A minibinder against a sigma factor 70 region 4 domain

The binder covers a mostly helical surface of a bacterial RNA polymerase sigma factor 70 region 4 type 2 domain-containing protein, where hydrophobic side chains lie among charged ones. The structures and binding effects here are model predictions, and experiments might show otherwise.

The target sequence is MKLDSETQSLIVSAKLGNEGAINNLFARYQSRILRIVRLRLHSGLRQKLRLQSMDTVQEVFVYAFQHLKDFEPKSQGHFLNWLAKKVEHYICDRLDYVGRAKREAPAGEISMDQEVEPSTDTSQRKLQIKDDGTTPSQFAVKQEREQLIDSLLDLLDPEQKELIIKRDLEELTFAEMGELLGKTEDAVRKQYCRAFKKLLELSEEKLKPVLAEETFRRFKDGF

The starting binder, 64 residues in three helices, is MDEFREIFEEVMESGDPDLALIGSAALVVLIKARLGVSEDEALDRIMRLREEFERELERRRRRR

This is the structural model for those sequences.
Amino acid sequence: MKLDSETQSLIVSAKLGNEGAINNLFARYQSRILRIVRLRLHSGLRQKLRLQSMDTVQEVFVYAFQHLKDFEPKSQGHFLNWLAKKVEHYICDRLDYVGRAKREAPAGEISMDQEVEPSTDTSQRKLQIKDDGTTPSQFAVKQEREQLIDSLLDLLDPEQKELIIKRDLEELTFAEMGELLGKTEDAVRKQYCRAFKKLLELSEEKLKPVLAEETFRRFKDGF
Amino acid sequence: MDEFREIFEEVMESGDPDLALIGSAALVVLIKARLGVSEDEALDRIMRLREEFERELERRRRRR
Repeated sequence: MKLDSETQSLIVSAKLGNEGAINNLFARYQSRILRIVRLRLHSGLRQKLRLQSMDTVQEVFVYAFQHLKDFEPKSQGHFLNWLAKKVEHYICDRLDYVGRAKREAPAGEISMDQEVEPSTDTSQRKLQIKDDGTTPSQFAVKQEREQLIDSLLDLLDPEQKELIIKRDLEELTFAEMGELLGKTEDAVRKQYCRAFKKLLELSEEKLKPVLAEETFRRFKDGF
Repeated sequence: MDEFREIFEEVMESGDPDLALIGSAALVVLIKARLGVSEDEALDRIMRLREEFERELERRRRRR
């Protein structure tokens, strides 16, 4: 997908050192980029990243944007792919460099308030907001949907997960993915279809009792 | 297919990648059930629709 004109303008201004443009790019992309990076990190680093303050995260992005002058994005996919790689590298340097992945730190900063809720126990939240209409319940459903998709992606082989990330989260075309992976567009398309098929199988297994029934009901009733 | 195409296009226009993935998965299941085609054929049809939609969306952006 081509970069829109507003994003192109922000990139040009950010290359010139405009702090407002840099902050705008951070605000626009930080959520998507952090999600991509988390999906690529092993669990230890992923947990460390989740514990970081927003100020620390912003510093990582500012540091990544300092290299924007050396980069000319040809598309939104190239930009997102490049930015995710830069942010990942700086997160690894910042969080992993000091003394290997440490075992769990003492609970000094997180104490026992991290009592483990059942990981997929969303029944309380869903039941209370399920028929609430178009309000804050919609935001909660979106967040739960994102977490579910990410958990399914983590069940894929690393190569298959990467194809989904590149296509669906970085928004690269199959042609662009082919260039990055040293494969033809058609070969990448076929590999992506196999990855998507596996994701479909996993989603049916994990969501069968709830989503499949609701999905059919919605499509039937909507027509 | 026309009824599914309209919903698919609306989901894709949202720009929400999770809705796009879930919607595509649901549509594969429904196409298999309604048309009696294999999963591979249903997947192929969905991927073709997605690529056509993305090309159409790119054309709209280029005109502005």

Each variant is compared with the template, the best design so far. All mutations are in the binder.

Are D16→Y and L19→Q worth making together? D16, in a loop, forms a salt bridge with target R145, and L19, on helix 2, rests against the same arginine. Probably not, as binding is predicted to fall sharply. No reliable pose emerges. Losing both a counter-charge and a nonpolar neighbor of R145 may be the cause, though their shares are unknown.

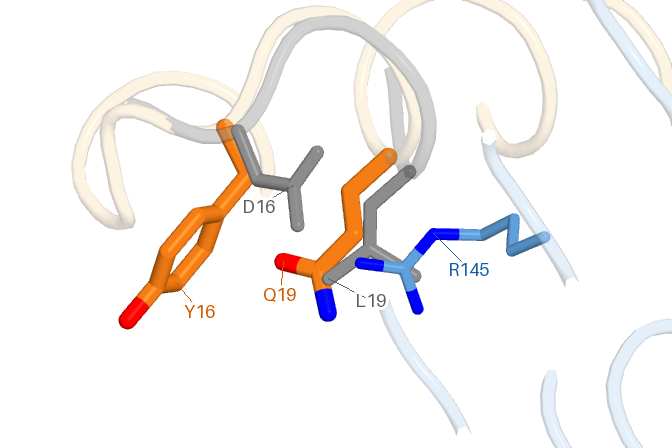
D16→Y and L19→Q beside target R145, with old side chains gray, new ones orange and target residues blue. The close-ups each come from a single predicted structure, whose polar contacts are dashed; only those that persist from model to model count as bonds in the text.

How does E51→W rank against the template? On helix 3, E51 pairs with target R189, touches F174 and sits near the like-charged E185. It ranks lower in predicted binding. The tryptophan only grazes E185 and R189, so it probably gives up a salt bridge without finding useful packing.

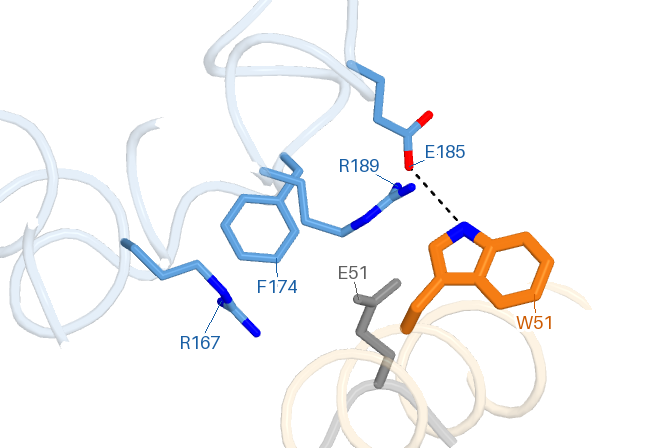
E51→W with target R167, F174, E185 and R189.

Is P17→S with E51→R worth synthesizing for tighter binding? P17, at the start of helix 2, lies against target R32 and L169, while E51 pairs with R189. No, it is expected to bind far worse. The model cannot place it with confidence. Arginine could repel R189, and serine lacks proline's rigid ring, so either may be responsible.

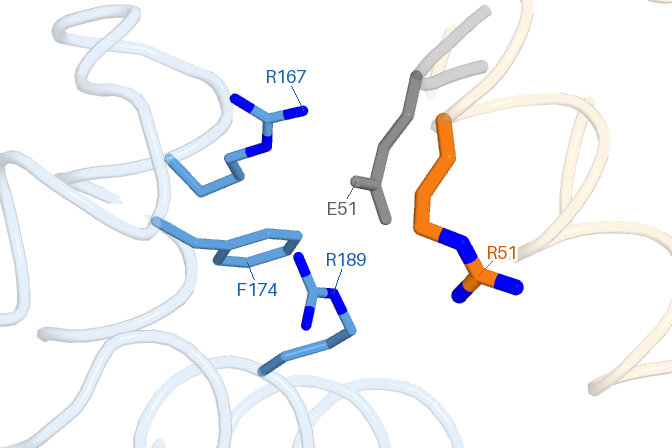
E51→R with target R167, F174 and R189.

What about P17→L alone, replacing the ring that meets target R32 and L169? A drop in binding is predicted. Leucine keeps only L169, and the binder shifts, losing its L19, L21 and S24 contacts with target R145, I164 and F196, though it gains others. Proline's shape may help seat helix 2.

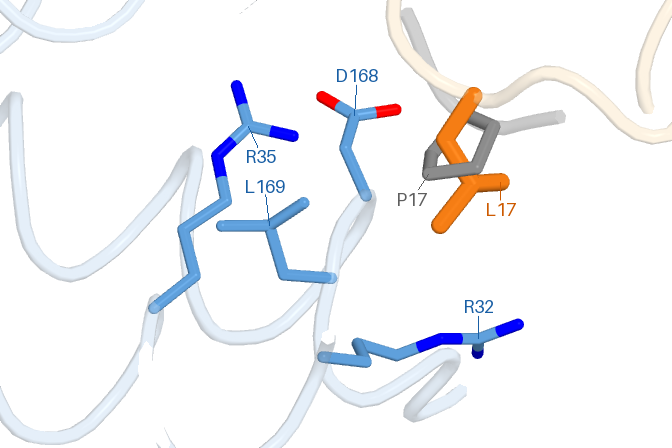
P17→L with target R32, R35, D168 and L169.

Where does V28→G with L43→V stand? V28 on helix 2 touches target L200, and L43 on helix 3 touches F196 and K197. Its predicted binding is above the template's, so both mutations are carried forward. Glycine hardly reaches L200, while valine keeps both partners. Binder S14, L21 and I22 pick up target F223, L199 and L148, as a few other contacts fade. Smaller side chains may let the helices settle differently, but neither mutation can be credited alone.

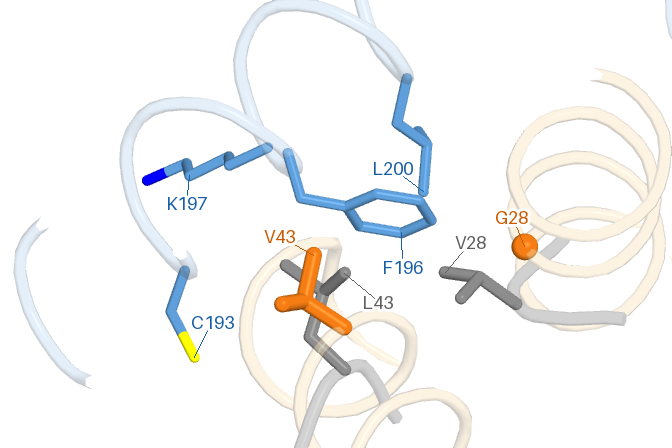
V28→G and L43→V with target C193, F196, K197 and L200.

Would M47→Q be worth making for a tighter complex? This helix 3 methionine lies across target Y192, C193 and F196. No, the model expects weaker binding. Glutamine retains only Y192, probably because its polar amide suits this nonpolar patch poorly.

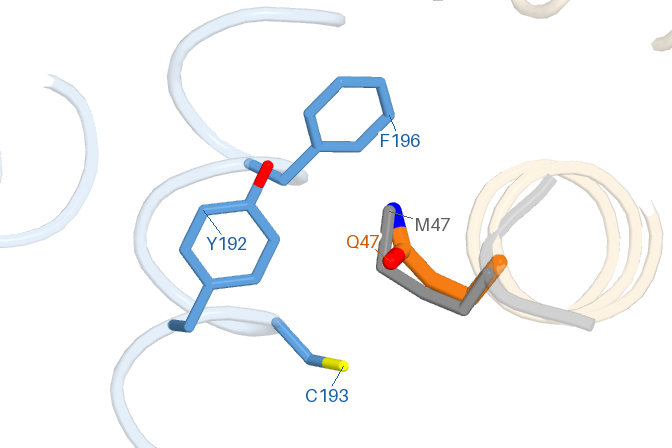
M47→Q with target Y192, C193 and F196.

Is E39→R worth a try? E39 on helix 3 touches target K197, L200 and E201, with its charge close to the acidic E201 and E204. Not for binding, since no change is expected, and the template keeps E39. Arginine preserves the packing and adds a salt bridge to E204. The contacts do not explain why this brings no gain.

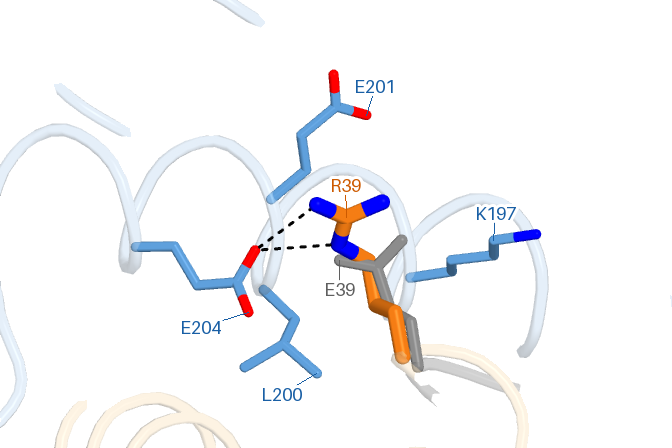
E39→R with target K197, L200, E201 and E204.

How should I22→D with R34→Y be ranked? Both are on helix 2, where I22 nestles against target L148, I149 and F219, and R34 pairs with E213. It falls far below the template in predicted binding. No dependable pose is found. Burying a carboxylate among hydrophobic residues is usually costly, but the removal of R34's charge may also count.

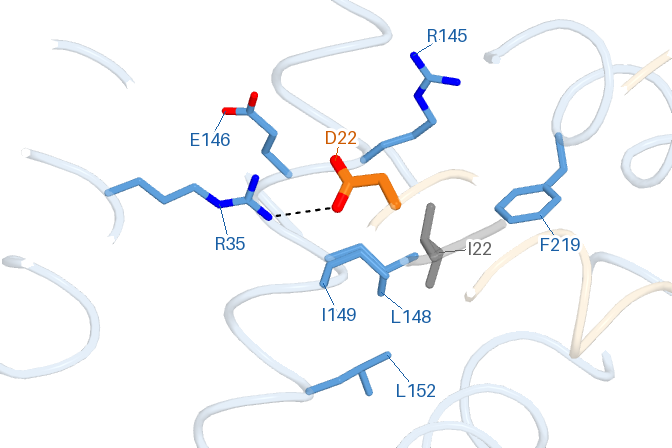
I22→D with target R145, L148, I149, F219 and their neighbors.

Does L19→V with R34→N merit synthesis? L19 now contacts target R145, F219 and F223, and R34 bridges to E213. No, it is predicted to bind less well. Valine merely brushes R145, asparagine loses the bridge, and binder I7, S14 and I22 each lose a contact. Both replacements may be too short, and asparagine also lacks the charge.

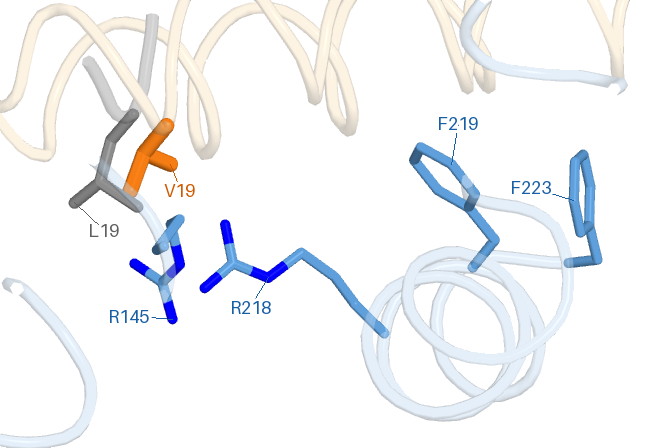
L19→V with target R145, R218, F219 and F223.

Is A25→F worthwhile? This helix 2 alanine only just reaches target F196, L200 and S203. Probably yes, as a gain in binding is predicted, and F25 joins the template. The ring packs against all three and L199, while contacts elsewhere are both gained and lost. It likely fills hydrophobic space that alanine leaves empty.

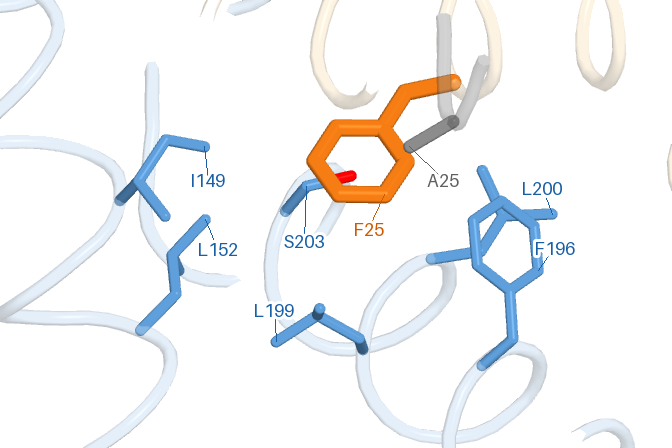
A25→F with target F196, L199, L200, S203 and their neighbors.

How does I22→L with K32→M compare? In this template I22 touches target R145 and I149, and K32, further along helix 2, forms a salt bridge with E204. Predicted binding is far below the template's. Leucine keeps its partners and adds L148, but methionine has no lasting contact. The binder moves, parting its I7 and L19 from target F216 and F219. The missing bridge is a plausible cause, though leucine's shape could contribute.

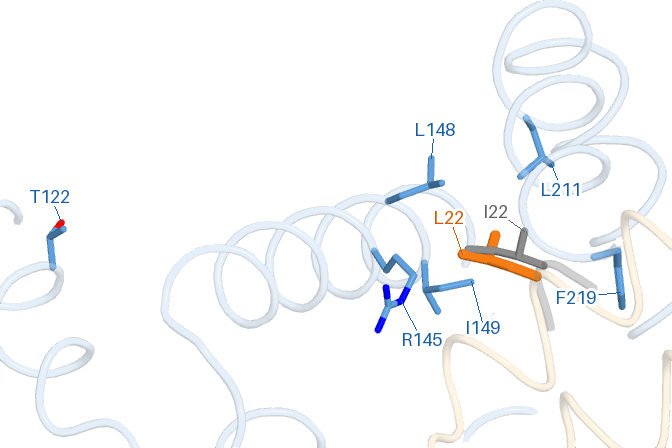
I22→L with target R145, L148, I149, F219 and their neighbors.

Should E58→D with R61→L be made in search of tighter binding? Near the end of helix 3, E58 skims target M1 and K2, and R61 touches M1. Probably not, as predicted binding looks unchanged, and the template stays. Aspartate grazes M1 and leucine has no steady partner, suggesting that this edge contributes little.

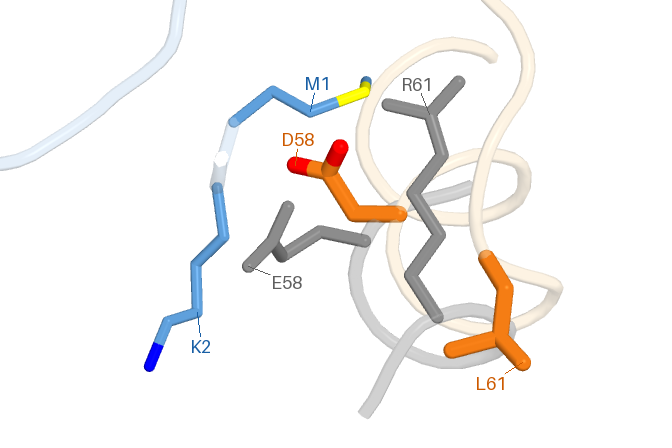
E58→D and R61→L with target M1 and K2.

What about combining K32→M and R61→L, at the contacts with target E204 and M1? A large loss of binding is predicted. Methionine only brushes L200, leucine has no stable partner, and the shifted binder again loses its I7 and L19 contacts with target F216 and F219. R61→L is tolerated alongside E58→D, whereas both K32→M variants fare badly. This points to the K32 salt bridge, although K32→M is never tested alone.

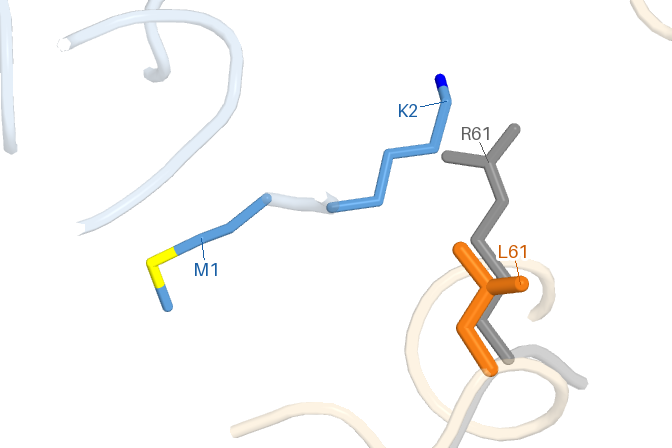
R61→L with target M1 and K2.

Where does P17→H rank, given that proline touches target R32 and L169? It ranks far below the template in computed binding. Histidine leaves both partners to touch and hydrogen-bond with E171. Together with the leucine result, this suggests that new contacts do not replace proline's compact, rigid fit.

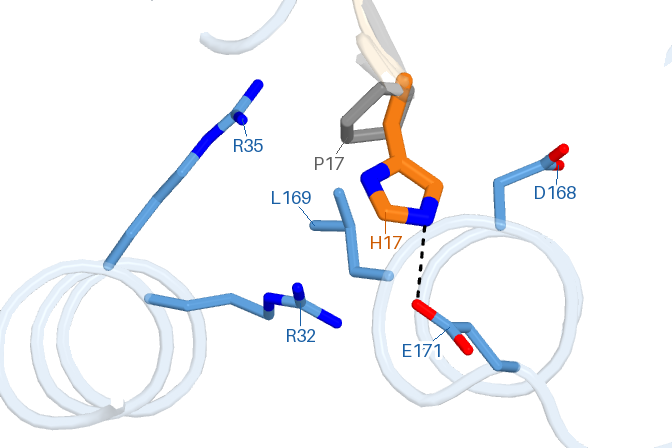
P17→H with target R32, R35, D168, L169 and E171.

Is D18→E a good candidate for synthesis? D18 on helix 2 forms a salt bridge with target R35 and touches R145, E146 and I149. No, weaker binding is predicted. Glutamate keeps the bridge and I149 and reaches L169, but stops packing against R145 and E146, while its charge lies near E146. The extra methylene probably places the carboxylate less comfortably.

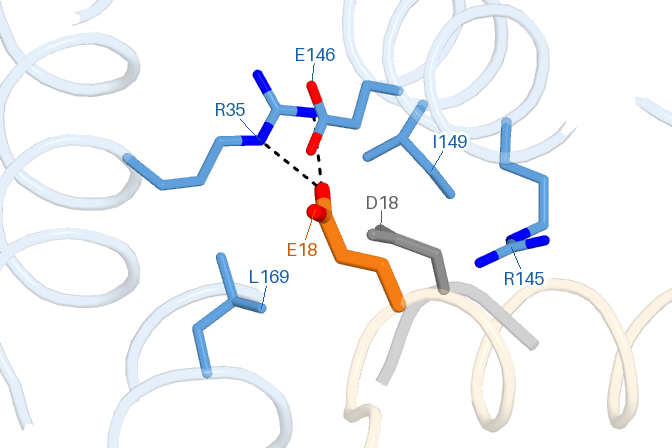
D18→E with target R35, R145, E146, I149 and L169.

Is F25→L worth it? The ring currently contacts target F196, L199, L200 and S203. Not for binding, which is expected to stay level, so F25 remains. Leucine loses S203 but keeps the three hydrophobic partners, suggesting that nonpolar bulk matters more here than aromaticity.

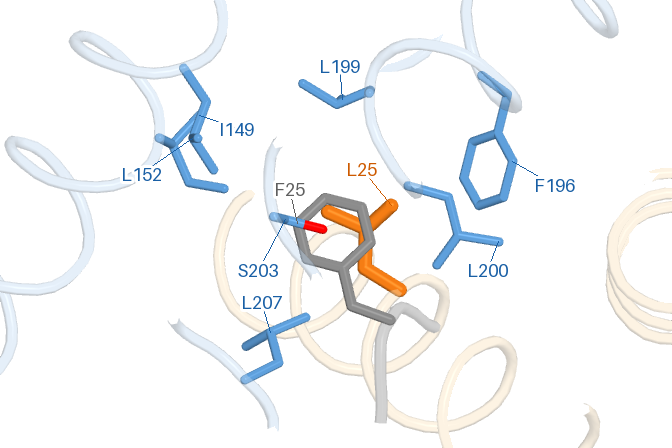
F25→L with target F196, L199, L200, S203 and their neighbors.

The best design overall carries A25→F, V28→G and L43→V. It has a confidently modelled interface and is predicted to bind far better than the start.

Its sequence is MDEFREIFEEVMESGDPDLALIGSFALGVLIKARLGVSEDEAVDRIMRLREEFERELERRRRRR

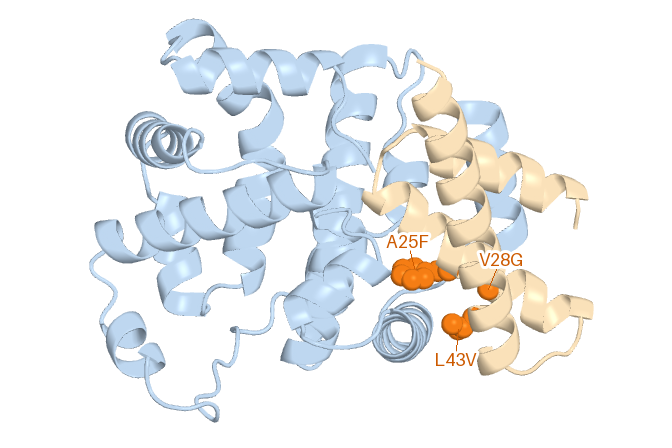
The final complex, with the target pale blue, the binder pale orange and side chains that differ from the start as orange spheres.

What does this target want from a binder? The predictions favor hydrophobic packing around target F196, with phenylalanine or leucine at binder position 25 and methionine over glutamine at 47. They favor the smaller G28 and V43, which are tested only as a pair. Binder L19 and I22 supply nonpolar contacts near target R145 and I149, and appear worth keeping on the evidence of paired mutations. Helix 1 also covers target F216 and F219, though its residues are never varied.

Around this core, the predictions favor proline at binder position 17, the short aspartate at 18 for target R35, and glutamate at 51 for target R189. Paired mutations also support keeping binder K32 opposite target E204 and, less clearly, D16 opposite R145 and R34 opposite E213. Binder positions 39, 58 and 61 tolerate some change without predicted gain. The changes to avoid are replacing P17, putting polar or charged groups into the hydrophobic patches, and swapping these salt bridges for uncharged side chains.